Mutating a minibinder against a JAB domain-containing protein

The target was a bacterial JAB domain-containing protein.

Target sequence: MSDTVTYMEQPEVREALYAHAASWFPKECCALIVAGASGGRAVLADNLQDKYHQLDPEMYPRTAEQAYLLDPRLLAQAESDGERIVAIVHSHCRVGAYFSDKDQEDARSPFDDGPLYPGVDYVVLDAQEEAVLGHKVFAWSEEEKRYLER

Starting binder: MTEKEKRLDMLISLLWEEMEFFRVEYRHLRRKDEPDKEDVEELIELARDIKKTARKIIEVLEEMR

Here is the predicted structure of the unmutated complex.
Amino acid sequence: MSDTVTYMEQPEVREALYAHAASWFPKECCALIVAGASGGRAVLADNLQDKYHQLDPEMYPRTAEQAYLLDPRLLAQAESDGERIVAIVHSHCRVGAYFSDKDQEDARSPFDDGPLYPGVDYVVLDAQEEAVLGHKVFAWSEEEKRYLER
Amino acid sequence: MTEKEKRLDMLISLLWEEMEFFRVEYRHLRRKDEPDKEDVEELIELARDIKKTARKIIEVLEEMR
């Protein structure tokens, strides 16, 4: 059973993530859902995509309006604090909450056919001009070797 | 998959990501005639992140032997 769907039903988690996406619009946002002894919480992040686009546009050709780049220090901090990383969250601007071919590629391990972060789900927020309209949860399928909507 | 294997996979992926960030920042610094102190401090921080992640990998592996 996916904890991610349950945590996204908690108003304090969902409202923080939706507000975060709205504040970044028309740029993509990113965040984590982590779980500790007290349950799940959102960890809000700055999207590093524009910074790295400026540093190396050949490696990072997209801007933050079309991509996100999560700071790995947030993942490392959750690990150090003994929290489980439940999900990586990002928003799509104007195009809807789907897990694109690029999202699938970015979520794959560079080392094998598996996921980059085993056991971690993805949440895509549907950010539009006036509101975040909803979200979808994607989980890794070992049978299909890709992320599927939950 | 065991919890230690999941944790190790997570740490290996973090190390990979940290190295990629370091490489990009280092190439940026290399383009300058004289490195900015802020650029060097960014690289030192990234190197410290890499060191910390590598140490955690060692700790997990020590628990497995």

The structures and binding outcomes here are all predictions, with no measurements behind them.

Next to the starting design, the L14→I + K56→L mutant was predicted to bind better. On the binder's first helix, I14 kept leucine's contacts with target L75 and A76 but let go of P72. On the second helix, L56 rested against target S80, giving up lysine's hydrogen bonds and its salt bridge to E79. Binder R7 and K52 gained hydrogen bonds to the target's E79 backbone and Q77, respectively, which may have compensated. This mutant became the template.

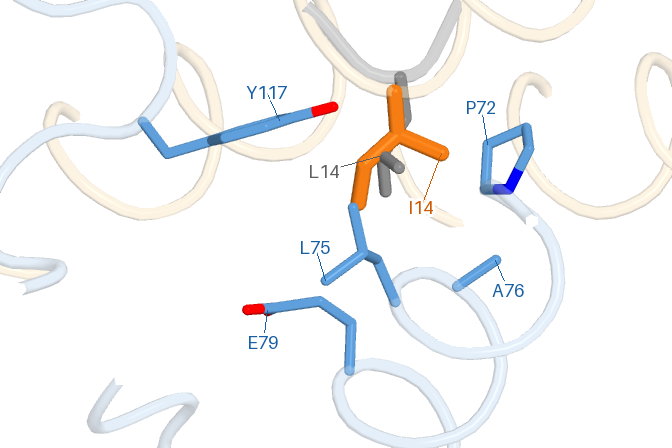
L14→I near target P72, L75 and A76, with the old side chain gray, the new one orange and target residues blue. Throughout, dashed lines are the polar contacts of just the one model drawn; the text counts only contacts that most of the models share.

With I14→M + E18→V, predicted affinity worsened. Methionine reached further, to target E79, while valine kept position 18's contact with P72. Binder R7 lost its hydrogen bond to the E79 backbone, so the longer side chain may have disturbed that corner.

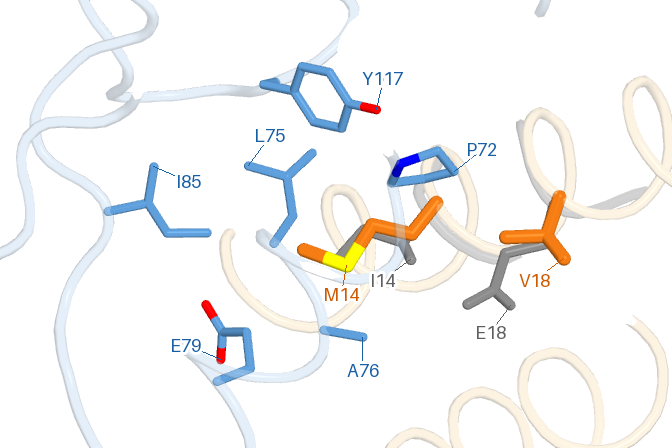
I14→M + E18→V near target P72, L75, A76 and E79.

Under R7→N + V24→W, both on the first helix, modelled binding was worse. Tryptophan kept valine's contacts with target Y52, L55 and Y60 and added a hydrogen bond to D56. Asparagine still hydrogen-bonded to target E79 but, being neutral, could not replace arginine's salt bridge. The bridge from binder E42 to target K51 also disappeared, and these losses may have outweighed the gain.

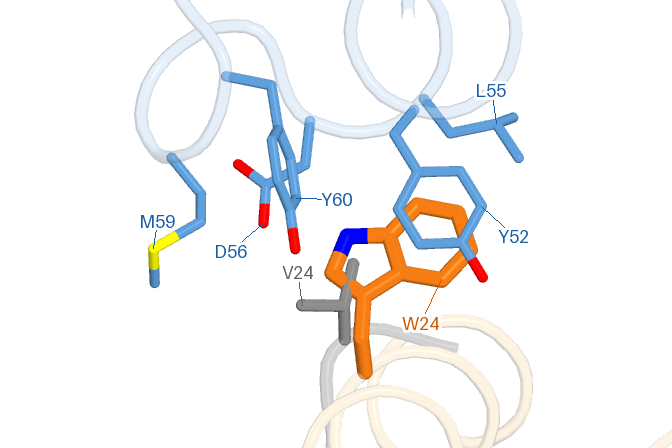
V24→W among target Y52, L55, D56 and Y60.

Once F21→W + E45→M + K52→H went in, binding was expected to decrease. The larger ring at 21, midway along the first helix, extended its contacts to target L70 and D71. On the second helix, M45 lost glutamate's faint contact with target R73, and H52 lost lysine's hydrogen bond to Q77. Extra ring surface did not rescue the combination.

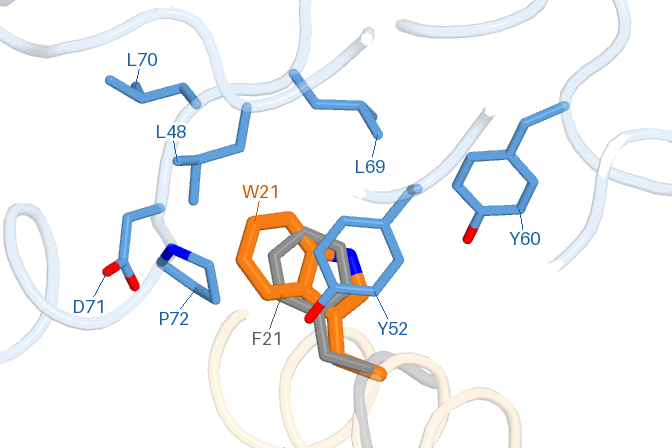
F21→W beside target Y52, L69, L70, D71 and P72.

The D9→H + E20→Y + E25→N mutant looked like neither a better nor a worse binder in the prediction. Along the first helix, H9 added hydrogen bonds to the target backbone at P115 and L116, and Y20 settled against M59. N25 kept a hydrogen bond to target Y52 but lost the salt bridge to K51. The template stayed.

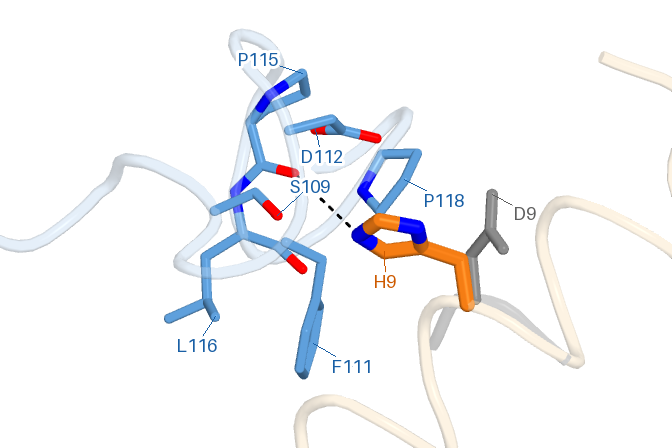
D9→H beside target P115, L116 and P118.

W16→Y + E18→L + F21→L produced tighter predicted binding. Y16 covered target P110 and F111, as tryptophan had. L18 touched target P72 and now R73, while the smaller L21 kept Y52 and P72 but released L48 and L69. Leucine plausibly suited the nonpolar proline ring better than glutamate, though no mutation was tested alone. Binder D49 lost its salt bridge to target R73, and L46 gained a contact there. This became the template.

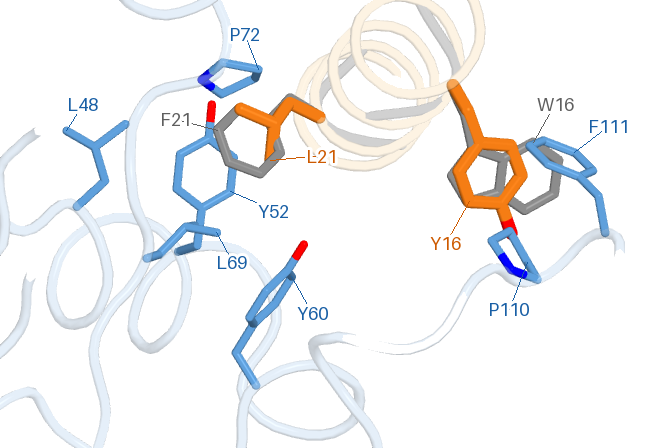
F21→L + W16→Y with target Y52, P72, P110 and F111.

Next to that template, L11→W + S13→M was predicted to bind worse. These larger first-helix residues reached target A76 and F111, respectively, but methionine could not make serine's hydrogen bond to the L116 backbone. Binder R7 also lost its salt bridge and hydrogen bond to target E79, perhaps crowded out by the nearby tryptophan.

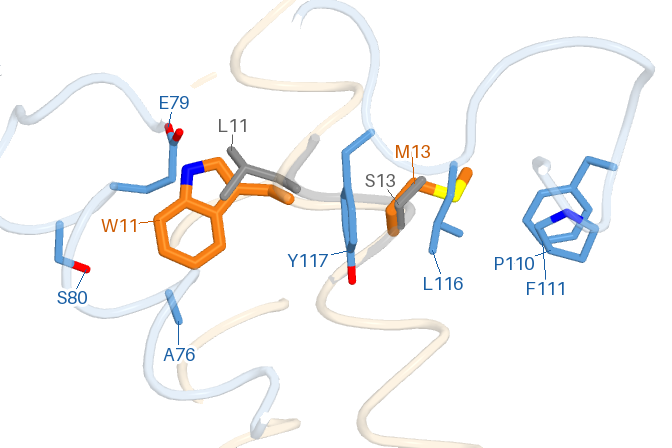
S13→M + L11→W near target A76, E79, F111 and L116.

For L21→I + V24→M + K52→Y, computed affinity worsened. I21 touched the same target residues as leucine, while M24 kept Y52 and traded L55 for D56, M59 and Y60. The binder's new tyrosine lost lysine's hold on target Q77 and S80, one possible source of the drop.

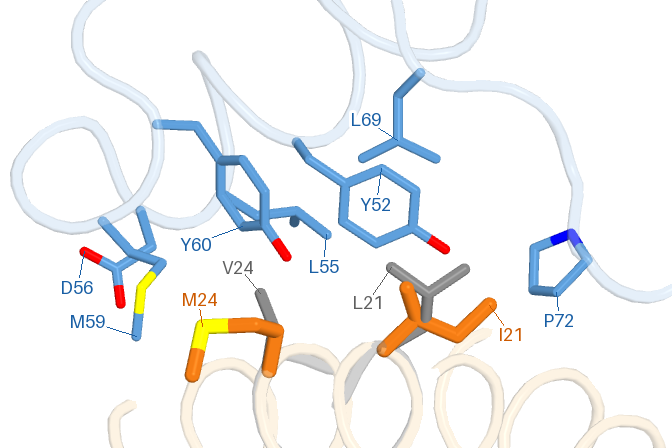
V24→M + L21→I near target Y52, L55, M59, Y60 and P72.

Under R7→Q + I14→L, predicted binding was worse. Restoring leucine kept target L75 and A76 and added Y117, but glutamine only grazed E79. As with asparagine earlier, losing the positive charge at binder position 7 was a plausible cost.

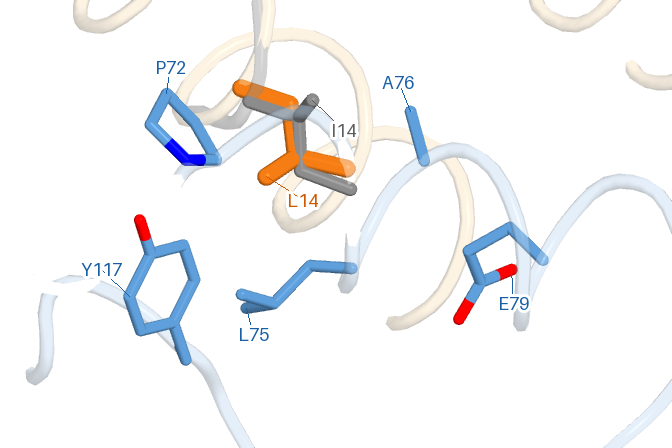
I14→L near target L75, A76 and Y117.

With E45→S + D49→A, binding was expected to increase. Both second-helix positions faced target R73, yet neither acid formed a salt bridge with it in the template. Serine turned a faint contact into a hydrogen bond, and alanine kept aspartate's packing. Shedding poorly paired charges, which are costly to pull from water, may have helped, even though binder R31 lost its hydrogen bond to the target's L55 backbone. The pair was carried forward.

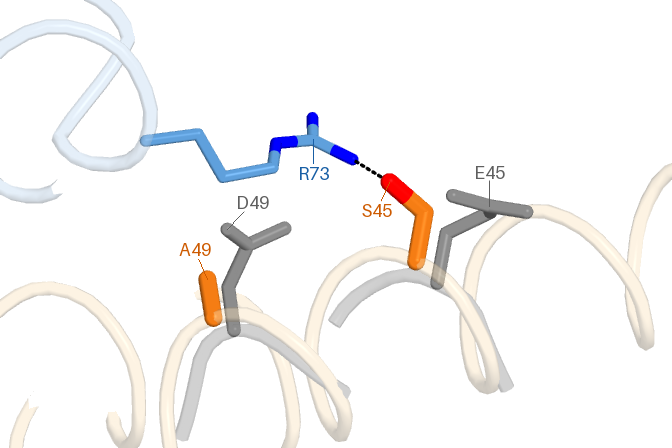
D49→A + E45→S beside target R73.

The E25→N + K51→R mutant looked level with the new template in the model and was not kept. N25 held on to target Y52 while losing the salt bridge to target K51, suggesting that bridge was dispensable. Binder position 51, on the second helix, made no lasting contact with either side chain.

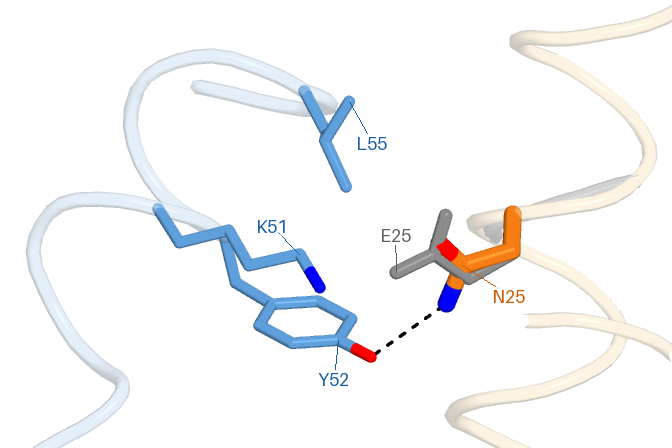
E25→N beside target K51 and Y52.

I14→S + A49→Y + T53→F produced looser predicted binding. Small, polar serine only brushed the target's hydrophobic patch around L75. From the second helix, F53 reached onto that patch and Y49 hydrogen-bonded to target Q77, but binder R7, K52 and L56 all lost contacts around E79 and S80. The new rings apparently made poor substitutes for the snugger original arrangement.

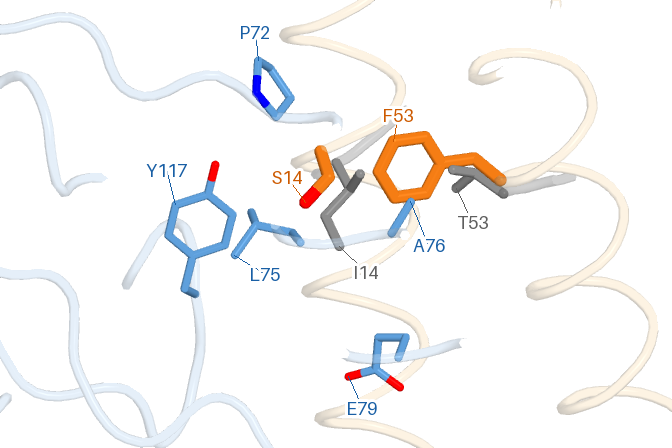
I14→S + T53→F near target P72, L75 and A76.

Compared with the template, D9→G + E17→M was predicted to bind equally well and was set aside. Glycine gave up most of the contact with target P118, while methionine, on the same helix, lay against P72 as glutamate had. Neither acid seemed essential.

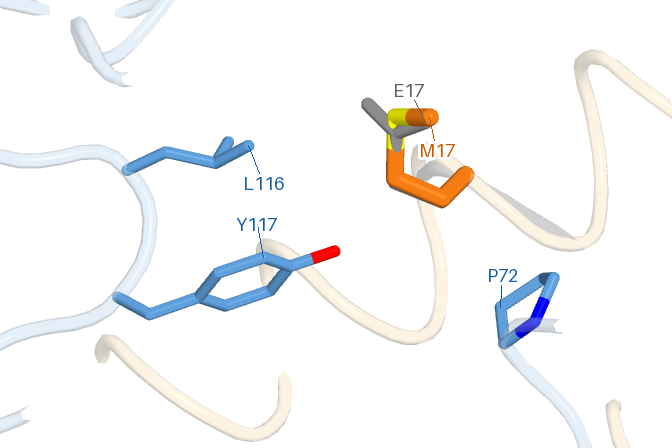
E17→M beside target P72 and L116.

With I12→V + E20→Q + H28→N, modelled affinity was maintained, and so was the template. These conservative first-helix mutations preserved their contacts: V12 with target F111, N28 with L55, and Q20, faintly, with M59.

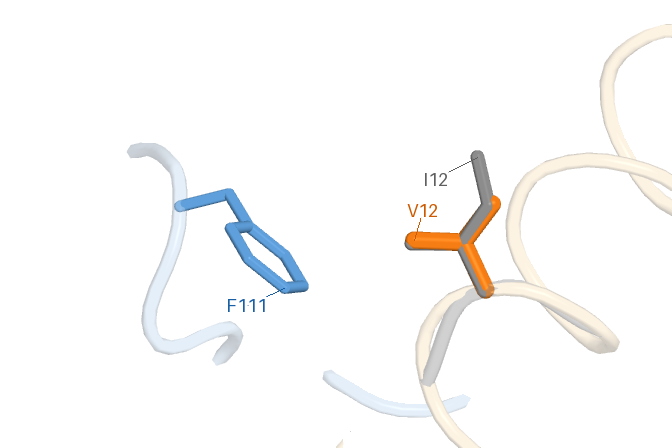
I12→V beside target F111.

Under E17→M + H28→N, predicted binding was unaffected. The new side chains still met target P72 and L55, respectively, reinforcing the impression that both positions were tolerant. The template stood.

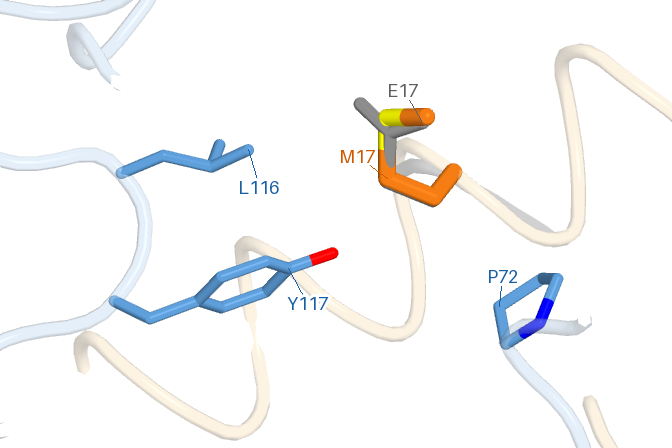
E17→M near target P72, L116 and Y117.

Once M10→L + S13→G was considered, binding was expected to stay level, and neither mutation was kept. L10 retained target Y117 but lost I85, and G13 gave up the hydrogen bond to the L116 backbone. Binder I14 and E17 picked up target Y117 and L116, respectively, perhaps compensating. The lost hydrogen bond alone therefore seemed unlikely to explain the earlier S13→M mutant's drop.

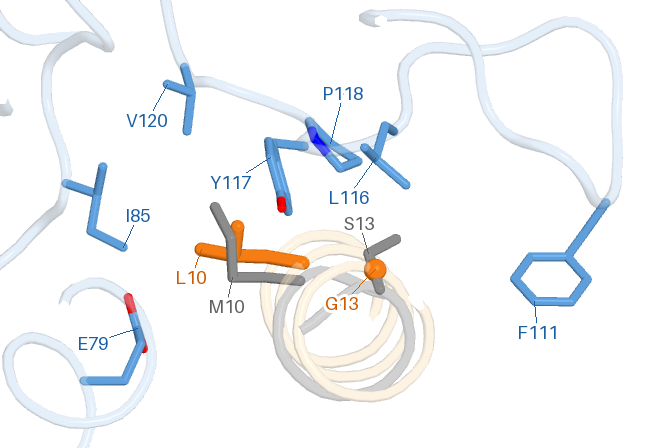
M10→L + S13→G near target I85, L116 and Y117.

The E42→H + K52→E mutant looked no better or worse in the prediction. On the second helix, H42 replaced salt bridges to target K51 and R73 with a hydrogen bond to K51. E52 hydrogen-bonded to target S80 instead of Q77, suggesting that polar contact mattered more there than charge. The template was unchanged.

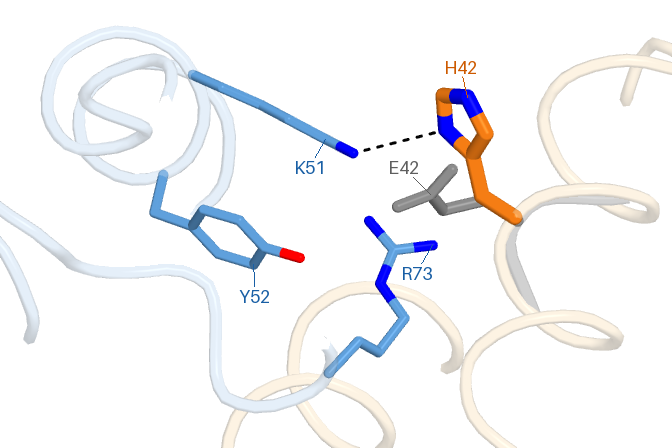
E42→H near target K51 and R73.

S13→G + E17→M + E25→N produced equivalent computed binding and was not adopted. G13 again lost its hydrogen bond to target L116, and N25 its salt bridge to K51. M17 reached target L116 as well as P72, possibly offsetting the missing serine.

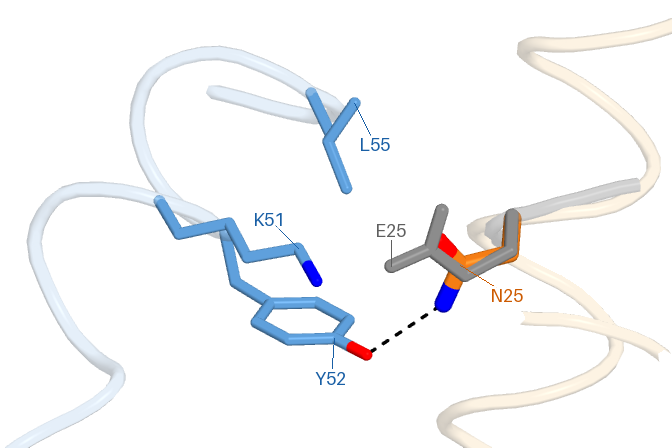
E25→N near target K51, Y52 and L55.

The best design overall carried L14→I + W16→Y + E18→L + F21→L + E45→S + D49→A + K56→L. It was predicted to bind far better than the starting design, with a confidently modelled interface.

Final binder: MTEKEKRLDMLISILYELMELFRVEYRHLRRKDEPDKEDVEELISLARAIKKTARLIIEVLEEMR

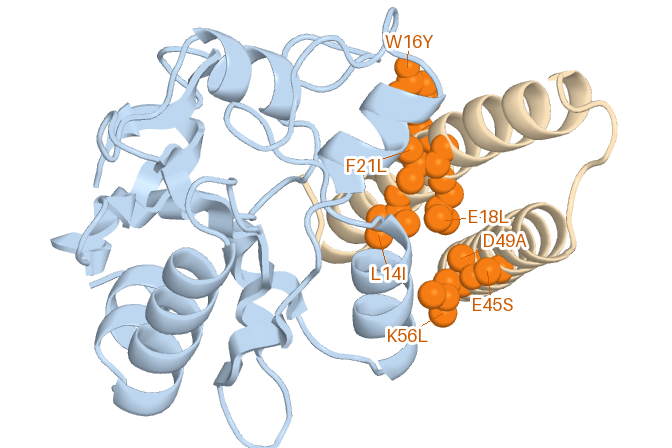
The final complex, with the target pale blue, the binder pale orange and the mutated side chains as orange spheres.

The predictions favored a first helix with moderately sized hydrophobic residues: L11 by target E79, I14 on L75 and A76, L18 and L21 around P72, and V24 on Y52 and L55. Binder Y16 covered target P110 and F111, while R7 supplied a positive charge for E79. On the second helix, they favored small, neutral residues at 45 and 49 facing target R73, a polar residue at 52 near Q77 and S80, and leucine at 56. Binder positions 9, 17, 20, 25, 28 and 42 tolerated the replacements tried.

Since mutations always came in groups, the warnings are inferences. The predictions argued against removing R7, putting serine at 14, placing rings at 49, 52 or 53, or enlarging 11, 13, 21 and 24. Bulkier side chains often touched more of the target without improving predicted binding.